# Substitutions in a minibinder against a STAS/SEC14 domain-containing protein

Target, from Rhodocyclales: MGFTLSLSACGHFVLCRVSEDVTLDLIRQAALDATAFGDAHGTQGFLFDARGTRNVESIFRNYQFAHEELPTLGVNRAASFAVLIDPDDRSQNFLETAVQNAGFDMRLFTDPDKAAHWLVLRQPRATRMGNGV

Starting binder: SNKLKLSPKTLKLLKSIGEAIKDGIEDGVDPNEIKNAILKWAAGAFEAIAKSPNAPEIDREFSKVMADIIRKKGKTPEKAIEGFFQVYDAVFN

Predicted complex (target, then binder):
Amino acid sequence: MGFTLSLSACGHFVLCRVSEDVTLDLIRQAALDATAFGDAHGTQGFLFDARGTRNVESIFRNYQFAHEELPTLGVNRAASFAVLIDPDDRSQNFLETAVQNAGFDMRLFTDPDKAAHWLVLRQPRATRMGNGV
Amino acid sequence: SNKLKLSPKTLKLLKSIGEAIKDGIEDGVDPNEIKNAILKWAAGAFEAIAKSPNAPEIDREFSKVMADIIRKKGKTPEKAIEGFFQVYDAVFN
């Protein structure tokens, strides 16, 4: 609806293209759907491409989400989340901090190749070796 | 500012908690919700730092004071918030 899911061309992570401004309802649904998609394809790596959008939620609500809701959504604690943003986008910085403080592996990127590389390196060694490297 | 010379990790934690509370107050969030959503977790996080053998001594002592104030002065949500900022201000003001 406000996002689409696919397997990356390399097969090592889920690609979630976000097409509207980021609300907590969008984050919640995208996290649920991406987790199910990743489980179906054997990966715990996720690239959220949020370029061209902004996080429109308050600091309090982003903090509350990271600490109260995110741990309840069935997201694997071993999952890694790369969020791809525009170079001038500061709207996701607080969510990154809050999610990291809550113990999840999340990082912002402006370079799609660096994001993809980071996600591959965060995968369990067996997954990386099994994909032809 | 970092008047007590806390480590970057503890400083970032403290700042993020303070920013979240201030934003909630500005948005009219009920003090009970602020206490339940943030301060209960914050007290536990600071208690963990206070007991960490790998944390610097200033971080442990600050965190013990912060956790004690949140729990002991927090008979009401308003007092818990007030107590948090009394200690917070020692770092930033």
């Amino acid at each position: 609806m406000g996002f689409t899911l696919s397997l990356s061309a390399c097969g090592h992570f889920v690609l979630c293209r976000v097409s509207e401004d980021v609300t907590l309802d969008l984050i919640r649904q995208a996290a649920l759907d991406a987790t199910a998609f990743g489980d179906a394809h054997g990966t715990q790596g996720f690239l959220f491409d949020a370029r061209g959008t902004r996080n429109v939620e308050s600091i309090f609500r982003n903090y509350q989400f990271a600490h109260e809701e995110l741990p309840t959504l069935g997201v694997n604690r071993a999952a890694s989340f790369a969020v791809l943003i525009d170079p001038d986008d500061r709207s996701q910085n607080f969510l990154e901090t809050a999610v990291q403080n809550a113990g999840f592996d999340m990082r912002l990127f402006t370079d799609p190749d660096k994001a993809a590389h980071w996600l591959v390196l965060r995968q369990p060694r067996a997954t990386r070796m099994g994909n032809g490297v | 500012s970092n008047k007590l010379k806390l480590s970057p990790k503890t400083l970032k934690l403290l700042k993020s908690i303070g920013e979240a509370i201030k934003d909630g107050i500005e948005d009219g969030v009920d003090p009970n919700e602020i206490k339940n959503a943030i301060l209960k977790w914050a007290a536990g996080a600071f208690e963990a730092i206070a007991k960490s053998p790998n944390a610097p001594e200033i971080d442990r002592e600050f965190s013990k004071v912060m956790a004690d104030i949140i729990r002991k002065k927090g008979k009401t949500p308003e007092k818990a918030i007030e107590g948090f900022f009394q200690v917070y201000d020692a770092v930033f003001n």

The target site is mostly helical. One stretch runs from Ser58, in a loop, to Glu68 and includes Ile59, Phe60 and Tyr63; another supplies Phe94, Thr97, Gln100 and Asn101. All structures and outcomes here come from computation, not measurement, and real binding may differ.

Each round alters the incumbent, the best binder so far. The first incumbent is the starting binder, which has no reliable placement on the target.

## Round 1: glutamate in place of Asp23

Does this longer acid in binder helix 1 lose or gain predicted affinity?

Result: It loses affinity in the model and is dropped. Neither version docks convincingly, so contacts cannot explain why.

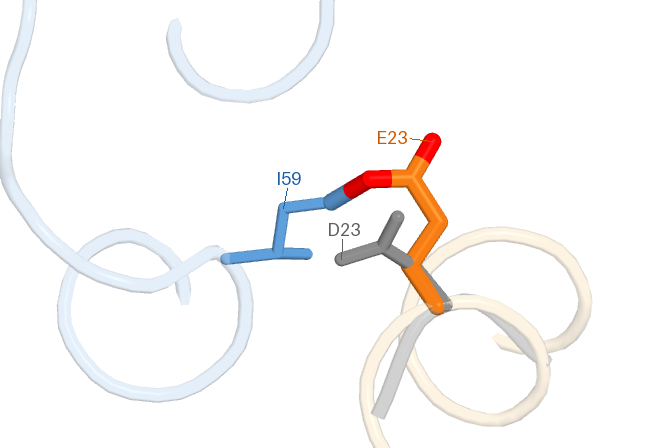
Glutamate in place of Asp23 near target Ile59, with the old side chain gray, the new one orange and target residues blue. These views use one predicted model apiece and draw its polar contacts as dashes; a bond that most other predictions lack is treated as absent in the text.

## Round 2: glutamate in place of Trp41, threonine in place of Val65

Is predicted binding lost with these polar substitutions in helices 2 and 3?

Result: Yes, it declines, and the incumbent stays. Placement remains uncertain, and neither substitution can be blamed alone.

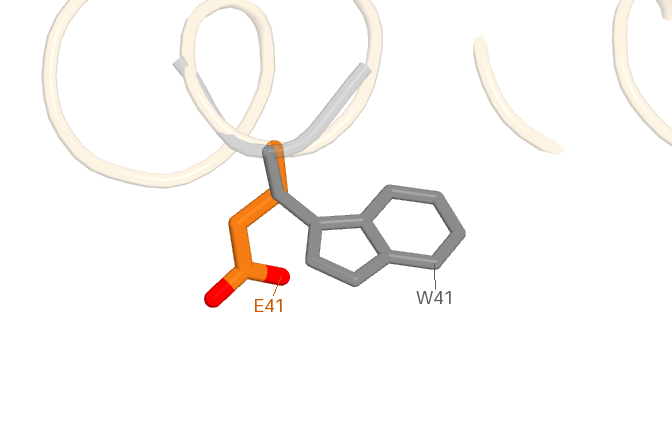
Glutamate in place of Trp41, with no target residue near enough to draw.

## Round 3: valine in place of Ile38

For predicted binding, is this shorter side chain in helix 2 an upgrade or a downgrade?

Result: An upgrade, and the new incumbent. A credible complex appears, with Val38 against target Phe60 and Tyr63. Removing one methyl group may let these rings settle against the binder.

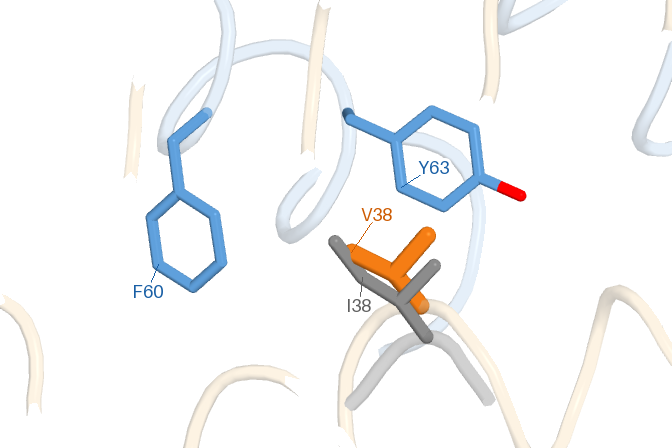
Valine in place of Ile38, with target Phe60 and Tyr63.

## Round 4: asparagine in place of Asp23

Does neutralizing this acid make for a weaker binder in the model?

Result: Yes, much weaker, so aspartate stays. In the incumbent, Asp23 lies against target Ile59 and Phe60 and hydrogen-bonds to their backbone; the variant has no dependable placement. Backbone NH groups at the start of a helix suit a carboxylate, which an amide probably replaces poorly.

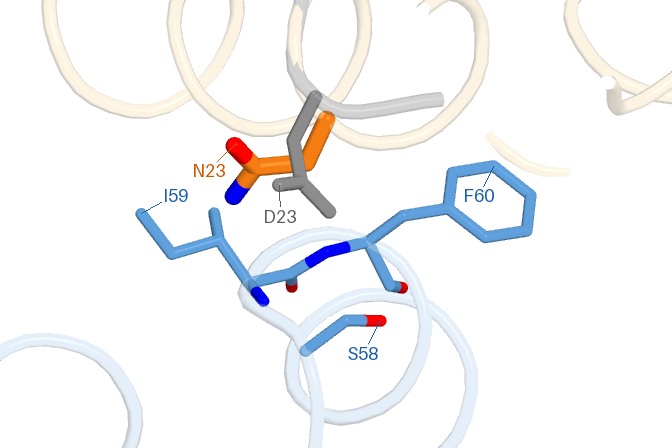
Asparagine in place of Asp23, with target Ser58, Ile59 and Phe60.

## Round 5: aspartate in place of Ser16

Does predicted affinity rise or fall with this charge in helix 1?

Result: It falls sharply, and the variant is discarded. Ser16 touches target Phe94 and hydrogen-bonds to target Asn101, whereas aspartate leaves docking unresolved. Burying a charge beside an aromatic ring is probably costly.

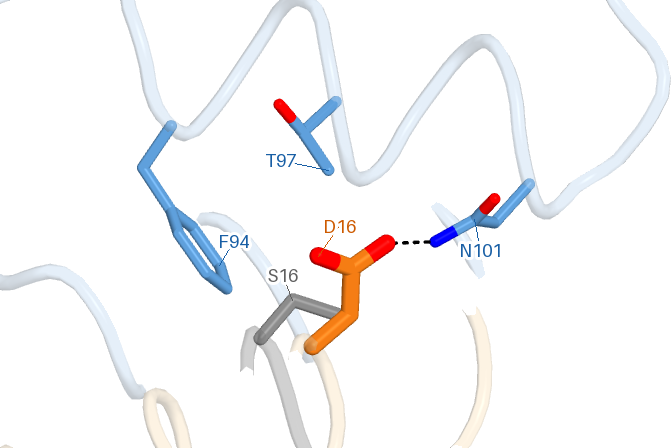
Aspartate in place of Ser16, with target Phe94, Thr97 and Asn101.

## Round 6: glutamate in place of Trp41

Is modelled binding lost when this substitution comes alone, with Val38 present?

Result: Yes, it declines steeply, so tryptophan stays. From helix 2, Trp41 covers target Tyr63, His67 and Asn101 and hydrogen-bonds to that histidine. Glutamate yields no trustworthy complex, presumably because it lacks the broad ring surface.

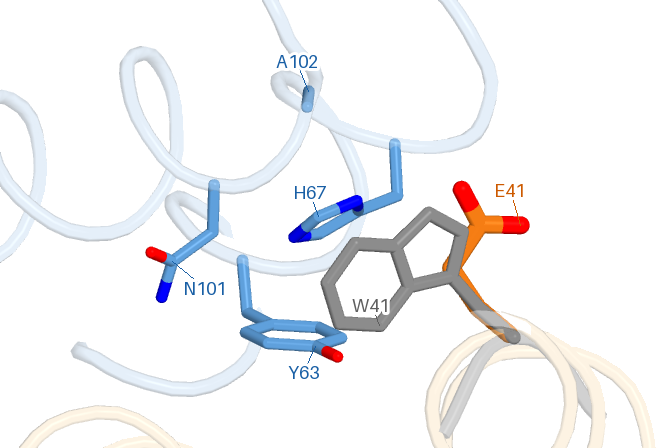
Glutamate in place of Trp41, with target Tyr63, His67, Asn101 and Ala102.

## Round 7: glutamate in place of Lys12

Is this charge reversal in helix 1 a predicted upgrade or downgrade for binding?

Result: A downgrade, and it is set aside. Lys12 rests against target Thr97, while the variant's placement is uncertain. Lysine's longer hydrocarbon stem may suit that contact, though charge could also matter.

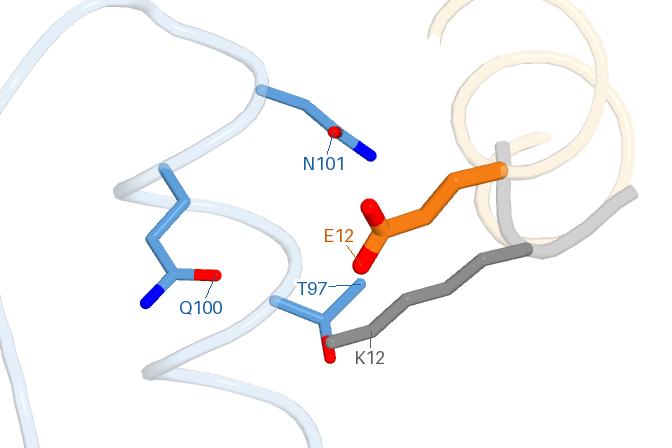
Glutamate in place of Lys12, with target Thr97, Gln100 and Asn101.

## Round 8: valine in place of Ala20

Is the binder expected to be weaker with this added bulk in helix 1?

Result: Yes, far weaker, and alanine remains. Ala20 meets target Tyr63, but with valine the model finds no clear docking. The space may be too tight for a branched side chain.

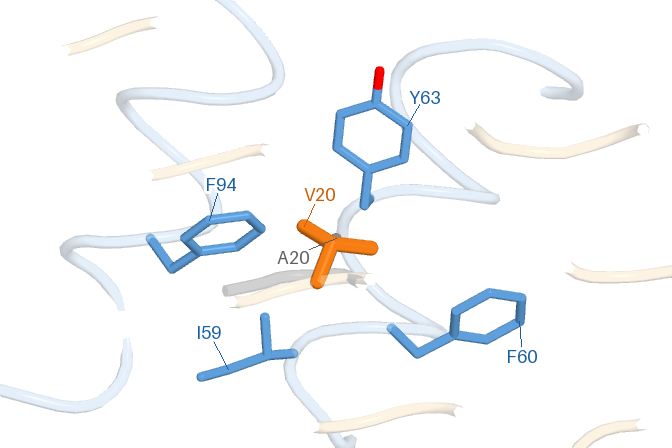
Valine in place of Ala20, with target Ile59, Phe60, Tyr63 and Phe94.

## Round 9: serine in place of Ala20

Does a small polar residue here lose or gain computed affinity?

Result: It loses a great deal and is dropped. Alanine's contact with target Tyr63 again gives way to uncertain placement. Together, valine and serine suggest that this spot needs something both small and nonpolar.

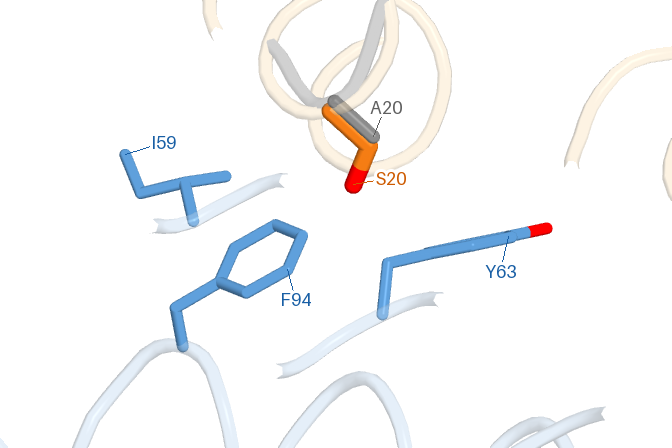
Serine in place of Ala20, with target Ile59, Tyr63 and Phe94.

## Round 10: aspartate in place of Trp41

Is predicted binding lost with the shorter acid at this position?

Result: Yes, heavily, and the incumbent stands. No reliable interface replaces tryptophan's contacts with target Tyr63, His67 and Asn101. Like glutamate, aspartate seems too small and polar to cover them.

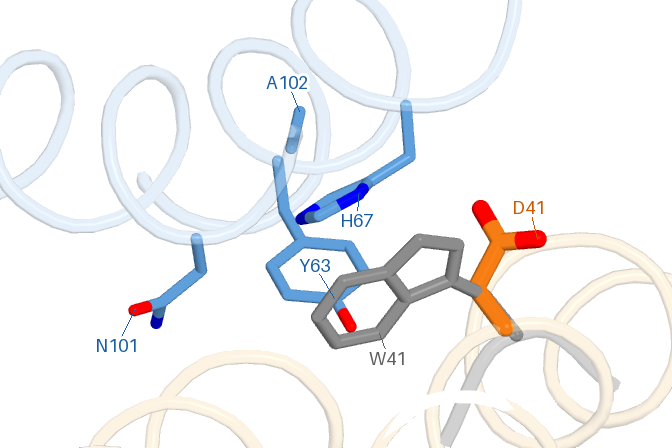
Aspartate in place of Trp41, with target Tyr63, His67, Asn101 and Ala102.

## Round 11: histidine in place of Ala37

For modelled binding, is this ring in helix 2 an upgrade or a downgrade?

Result: A large downgrade, so alanine stays. Ala37 nestles against target Phe60 and Gln64. Histidine leaves the complex ill-defined, plausibly by crowding them.

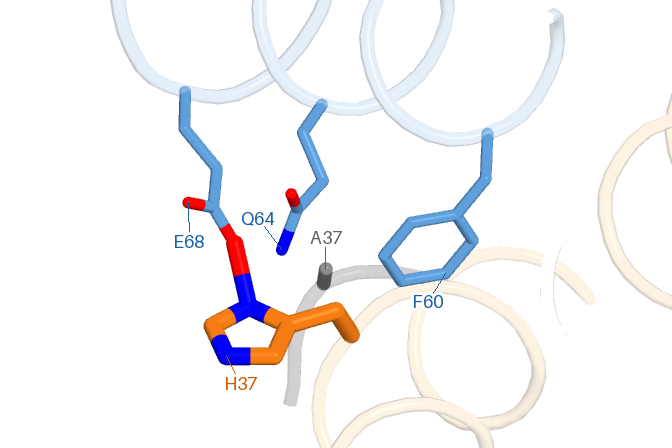
Histidine in place of Ala37, with target Phe60, Gln64 and Glu68.

## Round 12: alanine in place of Ser16, glutamate in place of Asp27

Do these helix 1 substitutions make a weaker binder in the prediction?

Result: Not weaker; stronger, in fact, and both enter the incumbent. Ala16 keeps the contact with target Phe94 but gives up serine's hydrogen bond to target Asn101. Asp27 only grazes target Ser58, whereas the longer Glu27 hydrogen-bonds to it. A less polar neighbor for the ring or the added reach could help, but the credit cannot be divided.

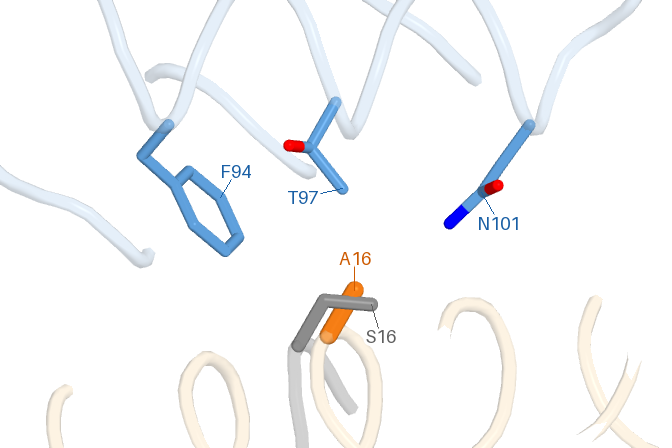
Alanine in place of Ser16, with target Phe94, Thr97 and Asn101.

## Round 13: lysine in place of Gly24

Does adding a long side chain to helix 1 lose or gain predicted affinity?

Result: It loses substantially, and glycine is retained. Gly24 just brushes target Phe60, and the lysine variant cannot be placed reliably. The ring may need the room that glycine leaves.

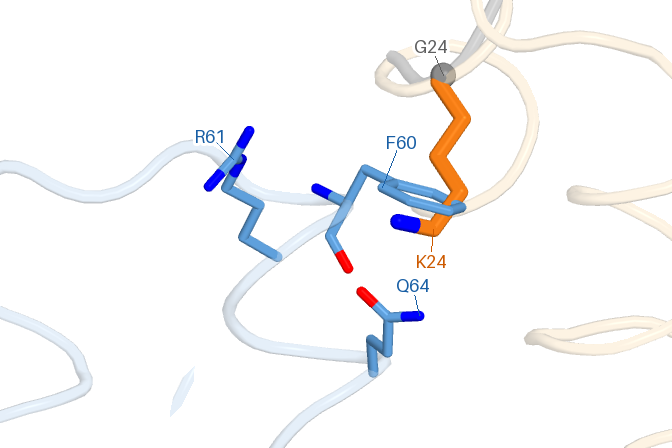
Lysine in place of Gly24, with target Phe60, Arg61 and Gln64.

## Round 14: glutamine in place of Glu33, isoleucine in place of Val38

Is computed binding lost with this pair in helix 2?

Result: Yes, it drops markedly, and neither is kept. In the incumbent, Glu33 skims target Phe60 and Gln64 while Val38 meets target Phe60 and Tyr63; the variant's docking is unclear. Undoing round 3 is a likely cause, but the lost charge may contribute.

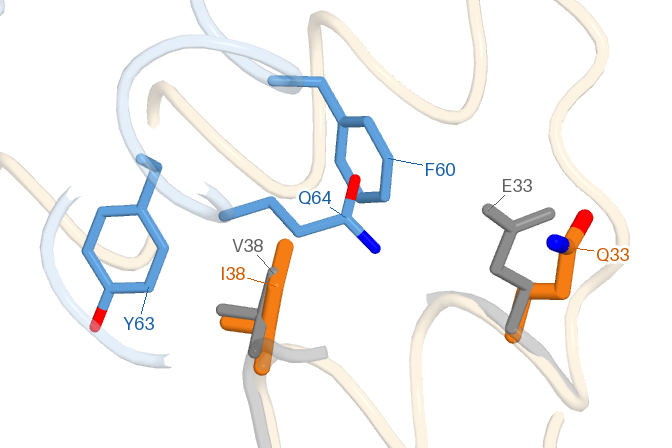
Glutamine in place of Glu33 and isoleucine in place of Val38, with target Phe60, Tyr63 and Gln64.

## Round 15: leucine in place of Asp23, threonine in place of Gly24

For predicted binding, is this helix 1 pair an upgrade or a downgrade?

Result: A severe downgrade, with no credible complex, so the incumbent holds. Leucine's side chain cannot make aspartate's hydrogen bonds to the backbone of target Ile59 and Phe60, and threonine adds bulk where glycine skirts that ring. Either could be responsible.

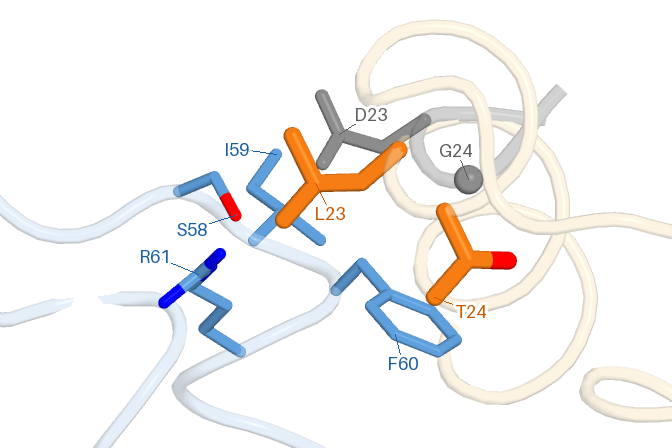
Leucine in place of Asp23 and threonine in place of Gly24, with target Ser58, Ile59, Phe60 and Arg61.

## Round 16: isoleucine in place of Leu13

Does moving this side chain's branch point in helix 1 weaken predicted binding?

Result: No, it is much stronger, and the variant becomes the incumbent. Both residues lean on target Asn101, so the contacts do not explain the gain.

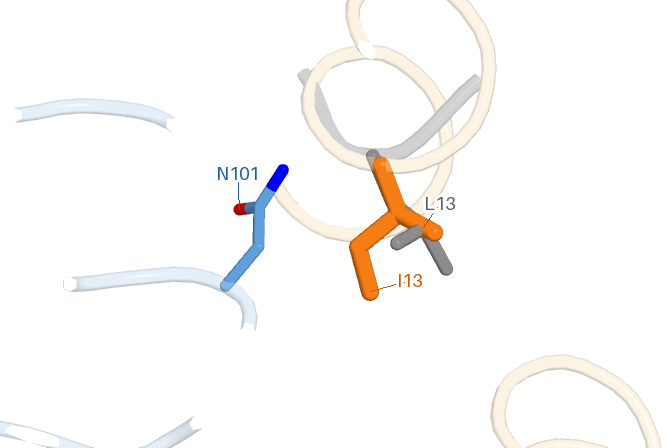
Isoleucine in place of Leu13, with target Asn101.

## The best design

The round 16 variant is the best overall, with a confidently modelled interface and far better predicted binding than the start. It carries Ile13, Ala16, Glu27 and Val38.

Final binder: SNKLKLSPKTLKILKAIGEAIKDGIEEGVDPNEIKNAVLKWAAGAFEAIAKSPNAPEIDREFSKVMADIIRKKGKTPEKAIEGFFQVYDAVFN

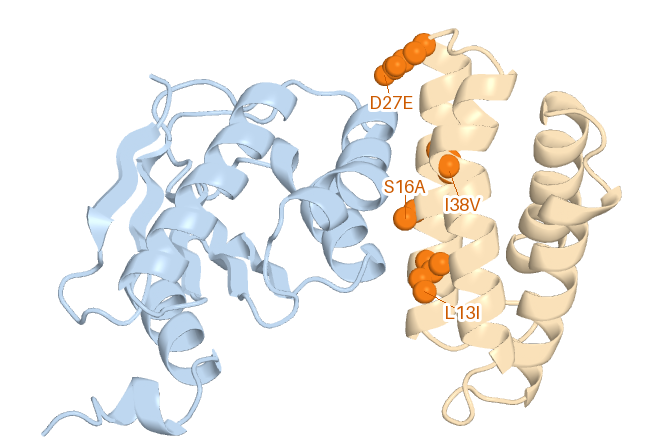
The final complex, with the target pale blue, the binder pale orange and side chains that differ from the start as orange spheres.

## What this target wants

The predictions favor compact nonpolar binder residues around the target's aromatic rings: Ala16 at Phe94, Ala20 at Tyr63, Ala37 at Phe60 and Val38 at both Phe60 and Tyr63, with Gly24 leaving room. Binder Ile17 and Val29, both untested, add contacts to target Tyr63 and Phe60 respectively. Isoleucine is preferred at binder position 13, and the large ring of Trp41 finishes against target His67 and Glu68.

Polar contacts border this core. Binder Asp23 hydrogen-bonds to the backbone of target Ile59 and Phe60, and binder Glu27 to target Ser58. In the final model, binder Glu33 forms a salt bridge with target Arg61, while binder Lys12 touches target Thr97 and hydrogen-bonds to target Gln100 and, through its own backbone, Asn101.

In the binder, the predictions disfavor acids at 12, 16 and 41, added bulk at 20, 24, 37 and 38, a hydroxyl at 20, and replacing Asp23.